# Mutating a helical minibinder against an actinomycete ester cyclase

The target was an ester cyclase from Actinomycetes, possibly a single domain of the protein.

Target sequence: MTPVLKRLLDLWQRPVVAGPDAEAAFREVYADPVTVNGTPMSVADLVQRARMLQGAFTELRMEVVHDYELPSRIVVAFFMHGRHTGPLVTTAGTVPATGRQVTQRITDILTLTDGRISDIWVISDDLGLLQQLDAVRLA

Starting 71-residue minibinder: MSALEKFLEDSLAVLQKQKRAIKADIAEMEASGDDDDEKRKLIRVLNIIVGEIDEFMKPIKKLIEKIKKQQ

This is the structural model for those sequences.
Amino acid sequence: MTPVLKRLLDLWQRPVVAGPDAEAAFREVYADPVTVNGTPMSVADLVQRARMLQGAFTELRMEVVHDYELPSRIVVAFFMHGRHTGPLVTTAGTVPATGRQVTQRITDILTLTDGRISDIWVISDDLGLLQQLDAVRLA
Amino acid sequence: MSALEKFLEDSLAVLQKQKRAIKADIAEMEASGDDDDEKRKLIRVLNIIVGEIDEFMKPIKKLIEKIKKQQ
Repeated sequence: MTPVLKRLLDLWQRPVVAGPDAEAAFREVYADPVTVNGTPMSVADLVQRARMLQGAFTELRMEVVHDYELPSRIVVAFFMHGRHTGPLVTTAGTVPATGRQVTQRITDILTLTDGRISDIWVISDDLGLLQQLDAVRLA
Repeated sequence: MSALEKFLEDSLAVLQKQKRAIKADIAEMEASGDDDDEKRKLIRVLNIIVGEIDEFMKPIKKLIEKIKKQQ
């Protein structure tokens, strides 16, 4: 596992530091802006997303299953493990804490420019996550 | 449209967009004329990911169909 991938995983697993140091830490890994699933995002947006993830889940751990690392491309498949202890915001609404342990399969396709991640495709099993939380019911 | 139906339609649309983008990337790499081992391995990995996207879409499509039948 390269240093970039290790730093990326640490940014999303560990508590996001308060204040401007968070953005500086993210800029060591990400371009600003970075394109995520076709949409440009600022580093400030990514820090906010990391804070929201850590607010929704405790005991966060990213278990890498496969990684393919090239100079300008990284493909990483992993499981995100966590306990649902805070509000999870989704396009279907906010799911209040359930206390449930979840495991979500995620694959990231990362493009690097000048040593920083500039483009990300995040492929994730979002329905599977909500089903584990018992948040999907037929109307 | 219910919140669940909107979530399912939005999730499906995202996966479809990702599949199209990855297939376009594969096509561009195949057309470039450079035929090295790293490119071939990356293309194979990206094709595996296309299959993964199809597997994520399958239960979403089934649930959308089920909801439409109840309407």

All structures and effects on binding were computed, not measured, with each outcome a call on the predicted interface.

The binder laid two helices across the target's strands and an adjoining helix. On binder helix 1, F7 sat among target A92, D126, L127 and L130, K17 and Q18 hydrogen-bonded to target N37, and D25 formed a salt bridge with target R73. Binder helix 2 ran from target Y68 and L70, over I109 and I123, to L127 and L138, with its E52 pairing with target R105 along the way. This design was the first reference, meaning the best design so far, on which each step was built.

## 1. D25W and I49F

The D25W/I49F variant was predicted to bind far more weakly than the reference and was dropped. Binder W25 lay against target R73 and I109 but could not replace the aspartate's salt bridge. Binder F49 kept only T107 of the isoleucine's target partners, losing I109 and I123. Either the missing charge or a poorly fitting ring could have been responsible.

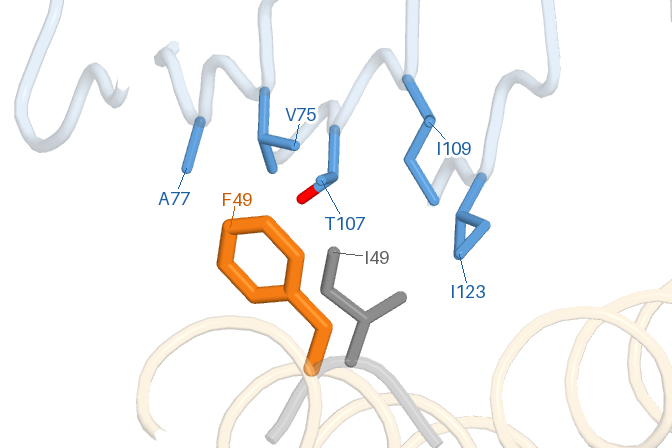
I49F is shown with target V75, T107, I109 and I123, the old side chain in gray, the new in orange and the target residues in blue. Each close-up shows one of several predicted models, with close polar atoms joined by dashes; the description keeps to bonds found in a majority of the models.

## 2. E38K and P59Q

The computed effect of E38K with P59Q on binding was strongly detrimental, and neither was kept. Binder K38 still met target L70 and added a backbone hydrogen bond to Y68, which binder V45 no longer touched. Binder Q59 lost the proline's contact with target L127. Reduced nonpolar packing may have contributed, as may the charge reversal.

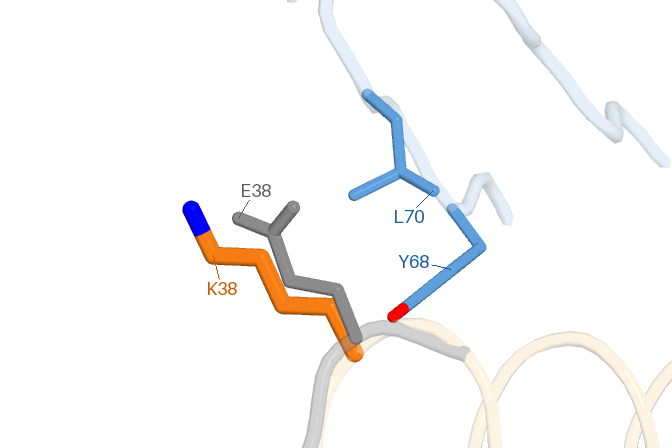
E38K is shown beside target Y68 and L70.

## 3. K66Q

Against the reference, K66Q was predicted to leave binding essentially unchanged, so the lysine stayed. Near the end of binder helix 2, both side chains rested on target L138, suggesting that this contact needed no charge.

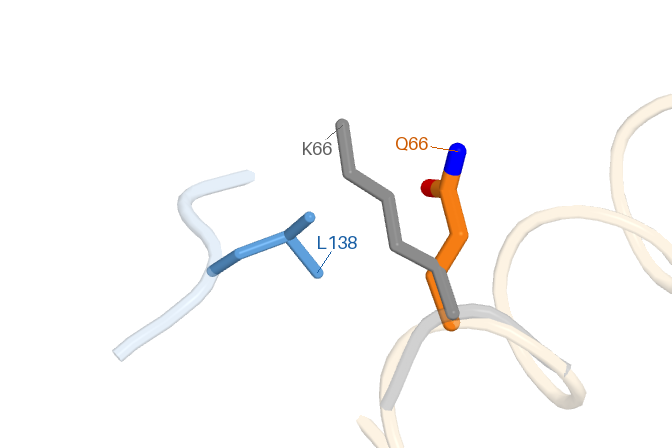
K66Q is shown beside target L138.

## 4. I60Y

The I60Y variant was modelled as a much weaker binder and was discarded. The tyrosine kept the isoleucine's packing against target L127 and added a hydrogen bond to its backbone. However, binder F7 lost target D126 and L127, and binder Q18 lost its bond to target N37. The larger ring probably disturbed the neighboring packing.

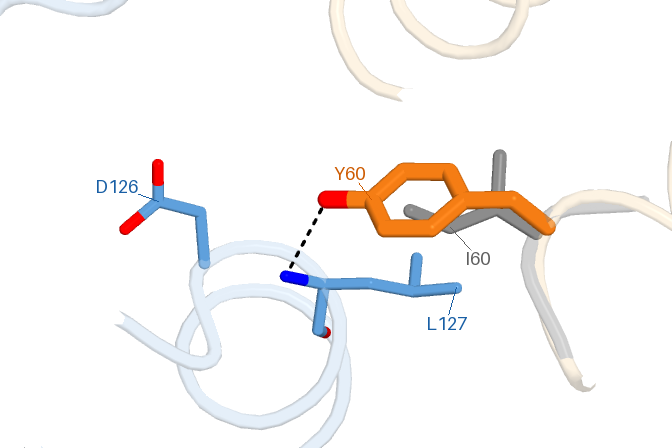
I60Y is shown with target D126 and L127.

## 5. E52K

The predicted effect of E52K on binding was detrimental, and the reference stood. The glutamate had formed a salt bridge with target R105 and a hydrogen bond with T107, whereas the lysine only grazed T107. A positive charge near the arginine likely turned attraction into repulsion.

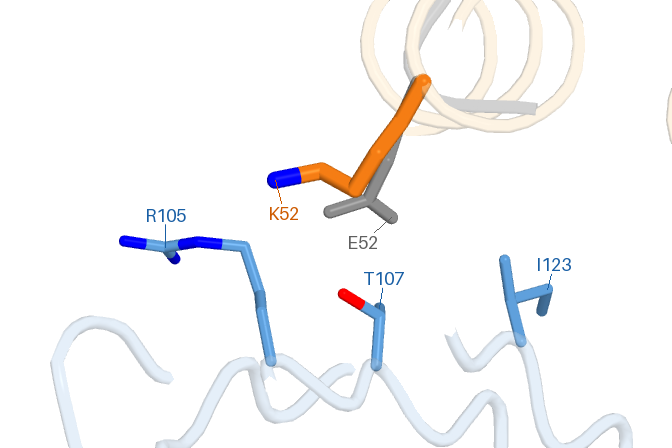
E52K is shown with target R105, T107 and I123.

## 6. L46K and E52K

Together, L46K and E52K were predicted to make a far poorer binder, and both were rejected. The variant could not be placed reliably on the target. Since E52K alone had cost less, L46K appeared to add harm, perhaps by putting a positive charge where the leucine had brushed target R73 and I109.

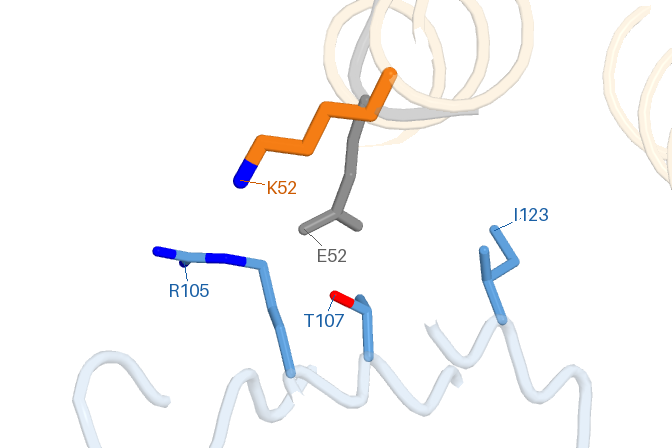
E52K, one of the pair, is shown with target R105, T107 and I123.

## 7. L8Y

The L8Y variant was expected to bind much more weakly and was set aside. The leucine on binder helix 1 had packed against target L127, which the tyrosine hardly reached. Binder F7 also lost target D126 and L127, as in step 4, suggesting that a tyrosine here unsettled the same cluster.

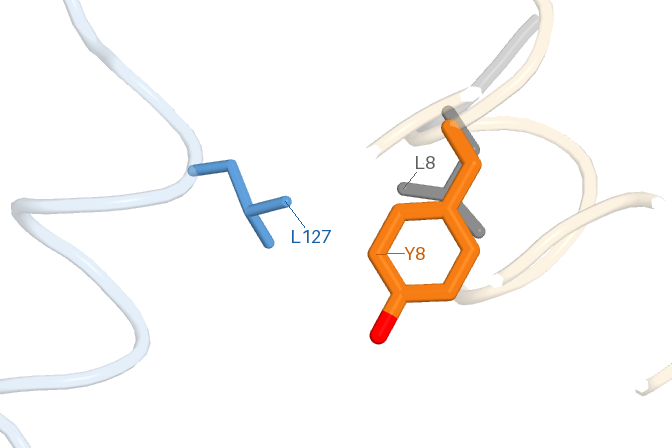
L8Y is shown beside target L127.

## 8. K17R and I22M

The modelled effect of K17R with I22M on binding was severely detrimental, so neither was retained. Binder R17 preserved the hydrogen bond to the target N37 backbone but left W121. Binder M22 reached that tryptophan while keeping target I109. Farther away, binder E52 and P59 stopped packing against target R105 and L127, respectively. These modest shifts did not clearly explain so large a loss.

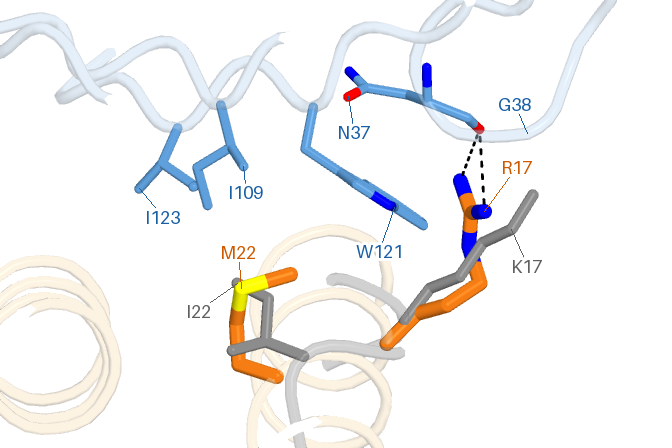
K17R and I22M are shown with target N37, I109 and W121.

## 9. L42M and I67Y

L42M with I67Y was predicted to leave binding about the same, and the reference held. Binder M42 added target Y68 and V75 to the leucine's partners, L70 and R73. Binder Y67 traded packing against target L138 for a hydrogen bond to the R137 backbone. The changes may each have been neutral, or may have cancelled.

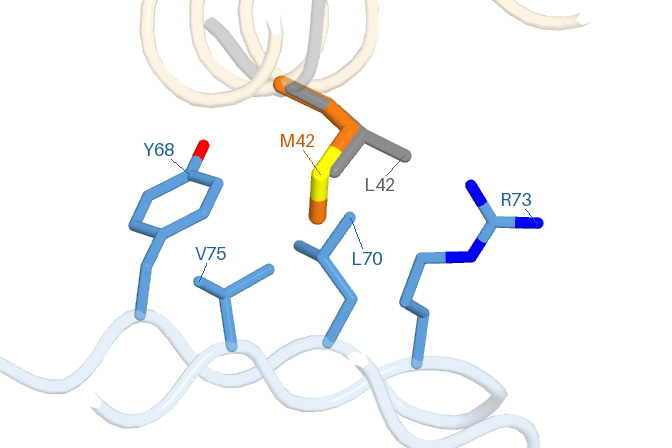
L42M is shown among target Y68, L70, R73 and V75.

## 10. K41E and I53Y

The K41E/I53Y variant was computed to be a far weaker binder and was dropped. The lysine had lain against target Y68, whose aromatic ring suits a long, cationic side chain, but the glutamate only skimmed it. Binder Y53 stayed on target I123 while binder I49 lost it, possibly through crowding. Binder Q18 also lost its bond to target N37, and binder L42 its packing against target R73. Neither mutation was tested alone.

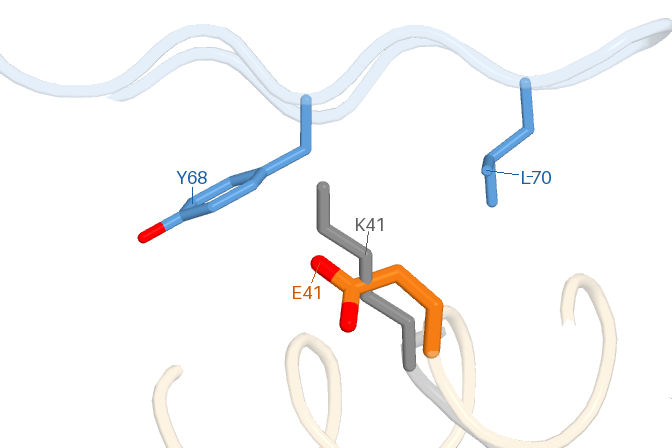
K41E is shown with target Y68 and L70.

## 11. E38D

The predicted effect of E38D on binding was favorable, and this variant became the reference. The aspartate, early in binder helix 2, touched target L70 just as the glutamate had, while binder E52 lost its packing against target R105 but kept the salt bridge. The contacts did not account for the gain.

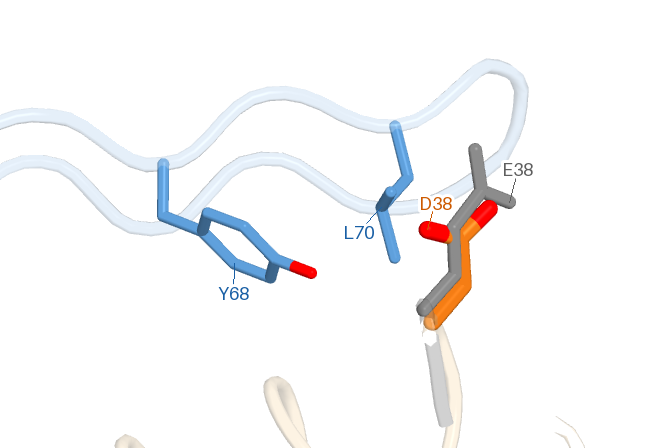
E38D is shown with target Y68 and L70.

## 12. V45A and L46I

Against the new reference, V45A with L46I was predicted to give a poorer binder and was not kept. Binder A45 retained target V75 but lost Y68, while position 46 stayed on target I109. Contacts shifted along both helices, with binder I49 gaining target V75 and binder F7 losing target L127. The small alanine may have left its patch underfilled.

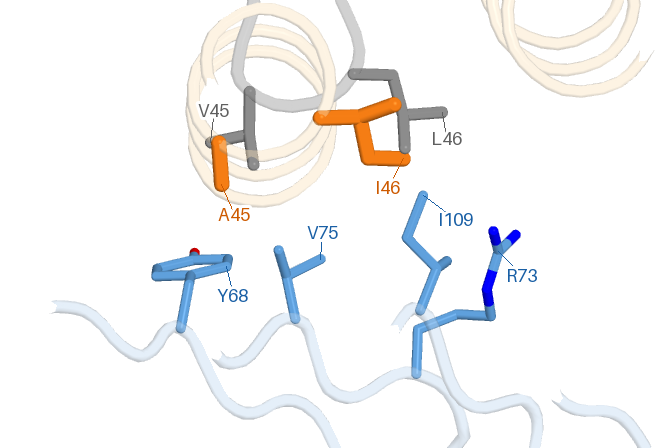
V45A and L46I are shown with target Y68, V75 and I109.

## 13. F7W and E52V

The F7W/E52V variant was predicted to bind more strongly, and both mutations joined E38D in the reference. Binder W7 met the same target residues as the phenylalanine (A92, D126, L127 and L130), plausibly covering them more fully. Binder V52 gave up the glutamate's polar bonds, but binder E55 took over the salt bridge to target R105. Unlike lysine, valine brought no repelling charge, which may have made the loss tolerable. The credit could not be divided between the mutations.

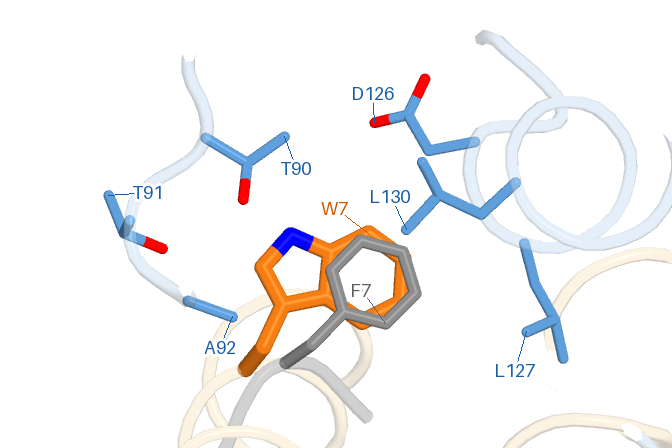
F7W is shown among target A92, D126, L127 and L130.

## 14. I22V and L42F

The computed effect of I22V with L42F on binding was neutral, and neither was adopted. The shorter binder V22 drew back from target I109. Binder F42 added target I74 and V75, while binder D38 lost target Y68 and L70. As in step 9, broader contact at position 42 came with no net benefit.

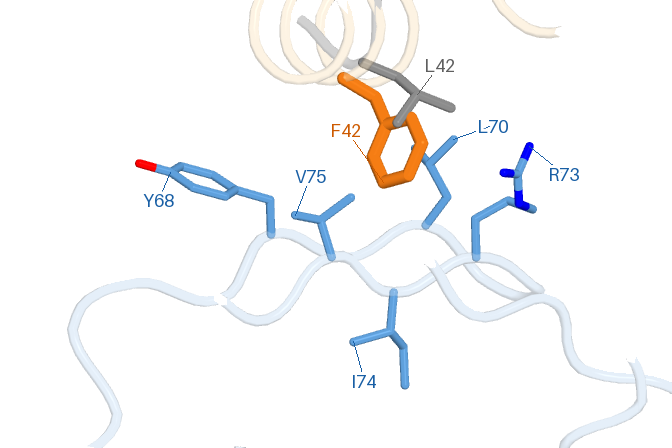
L42F is shown among target Y68, L70, R73, I74 and V75.

## 15. L8D and L63Y

L8D with L63Y was predicted to leave a much poorer binder, and the pair was discarded. No dependable bound arrangement emerged. In the reference, binder L8 had lightly touched target L127 and binder L63 had rested on target L138. A charge or a bulky ring beside this hydrophobic patch could each have been disruptive.

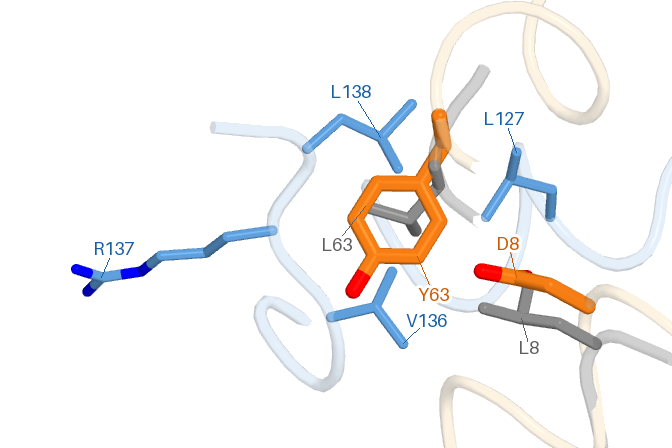
L8D and L63Y are shown with target L127, V136 and L138.

## 16. I22V and L46I

The I22V/L46I variant was modelled as binding much like the reference, which stayed in place. Both new side chains still packed against target I109. Binder K17 and Q18 lost their hydrogen bonds to target N37 at no evident net cost. The tolerance of L46I here suggested, without proving, that V45A had driven the loss in step 12.

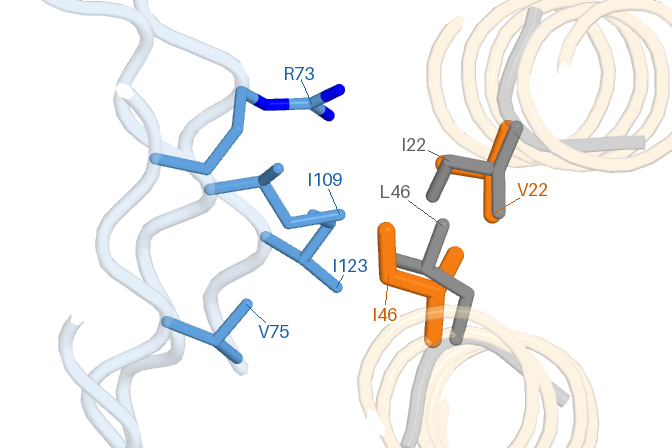
I22V and L46I are shown with target R73, V75, I109 and I123.

## 17. S11K and V14L

The expected effect of S11K with V14L on binding was favorable, and both were carried forward. Neither original residue on binder helix 1 had made a consistent target contact. Now K11 packed against target D126 and formed a salt bridge with it, while L14 reached target N37. The longer side chains apparently bridged open gaps, though their separate contributions were unknown.

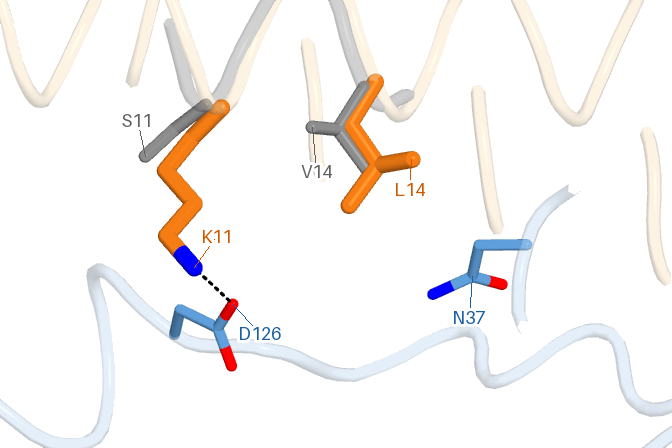
S11K and V14L are shown with target D126 and N37.

## 18. K41Q

Against that reference, K41Q was predicted to leave binding about unchanged and was not adopted. The glutamine lay against target Y68 as the lysine had, implying that packing mattered more here than positive charge.

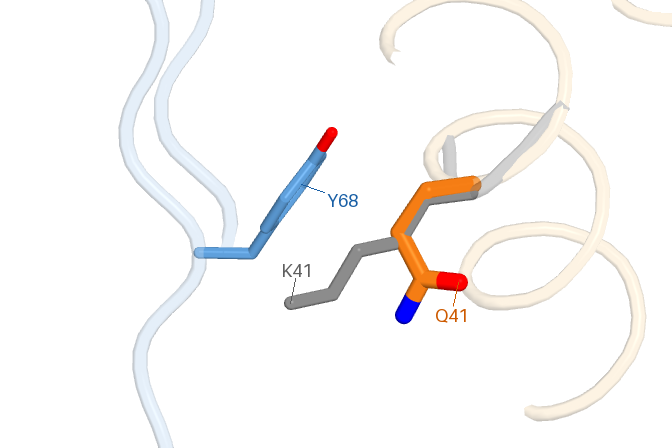
K41Q is shown beside target Y68.

## The final design

The best design carried F7W, S11K, V14L, E38D and E52V. It was predicted to bind far better than the start, with a confidently modelled interface.

Final sequence: MSALEKWLEDKLALLQKQKRAIKADIAEMEASGDDDDDKRKLIRVLNIIVGVIDEFMKPIKKLIEKIKKQQ

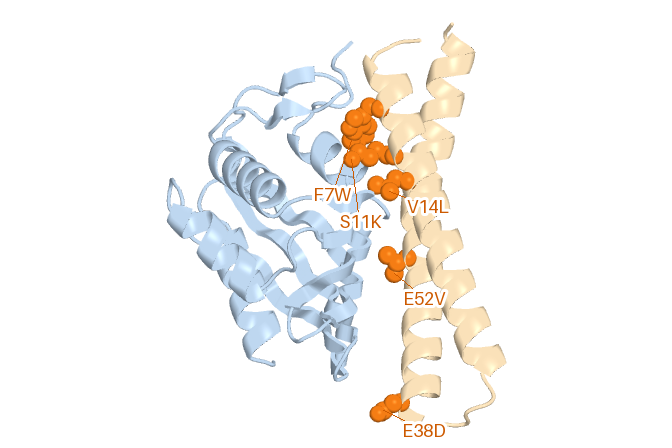
The final complex is shown with the target in pale blue, the binder in pale orange and the side chains that differ from the start as orange spheres.

## What the target wanted

On binder helix 1, the predictions favored a large aromatic at position 7 against target A92, L127 and L130, lysine at 11 opposite target D126, and leucine at 14 beside target N37, although each arrived in a double mutation. Binder K17 and Q18 remained against target W121, and D25 remained paired with target R73.

On helix 2, they favored keeping the nonpolar face of V45, L46, I49, I53 and F56 over the target's strands. Aspartate was preferred to glutamate at 38, lysine or glutamine served at 41, and every reference offered target R105 an acid from position 52 or 55.

The predictions argued against tyrosine at binder positions 8 and 60, where aliphatic residues suited target L127, and against lysine at 52 and probably 46. Paired mutations also cast doubt on aromatics at 49 and 53 and alanine at 45. Added contacts alone were a poor guide, since several came with losses elsewhere along the interface.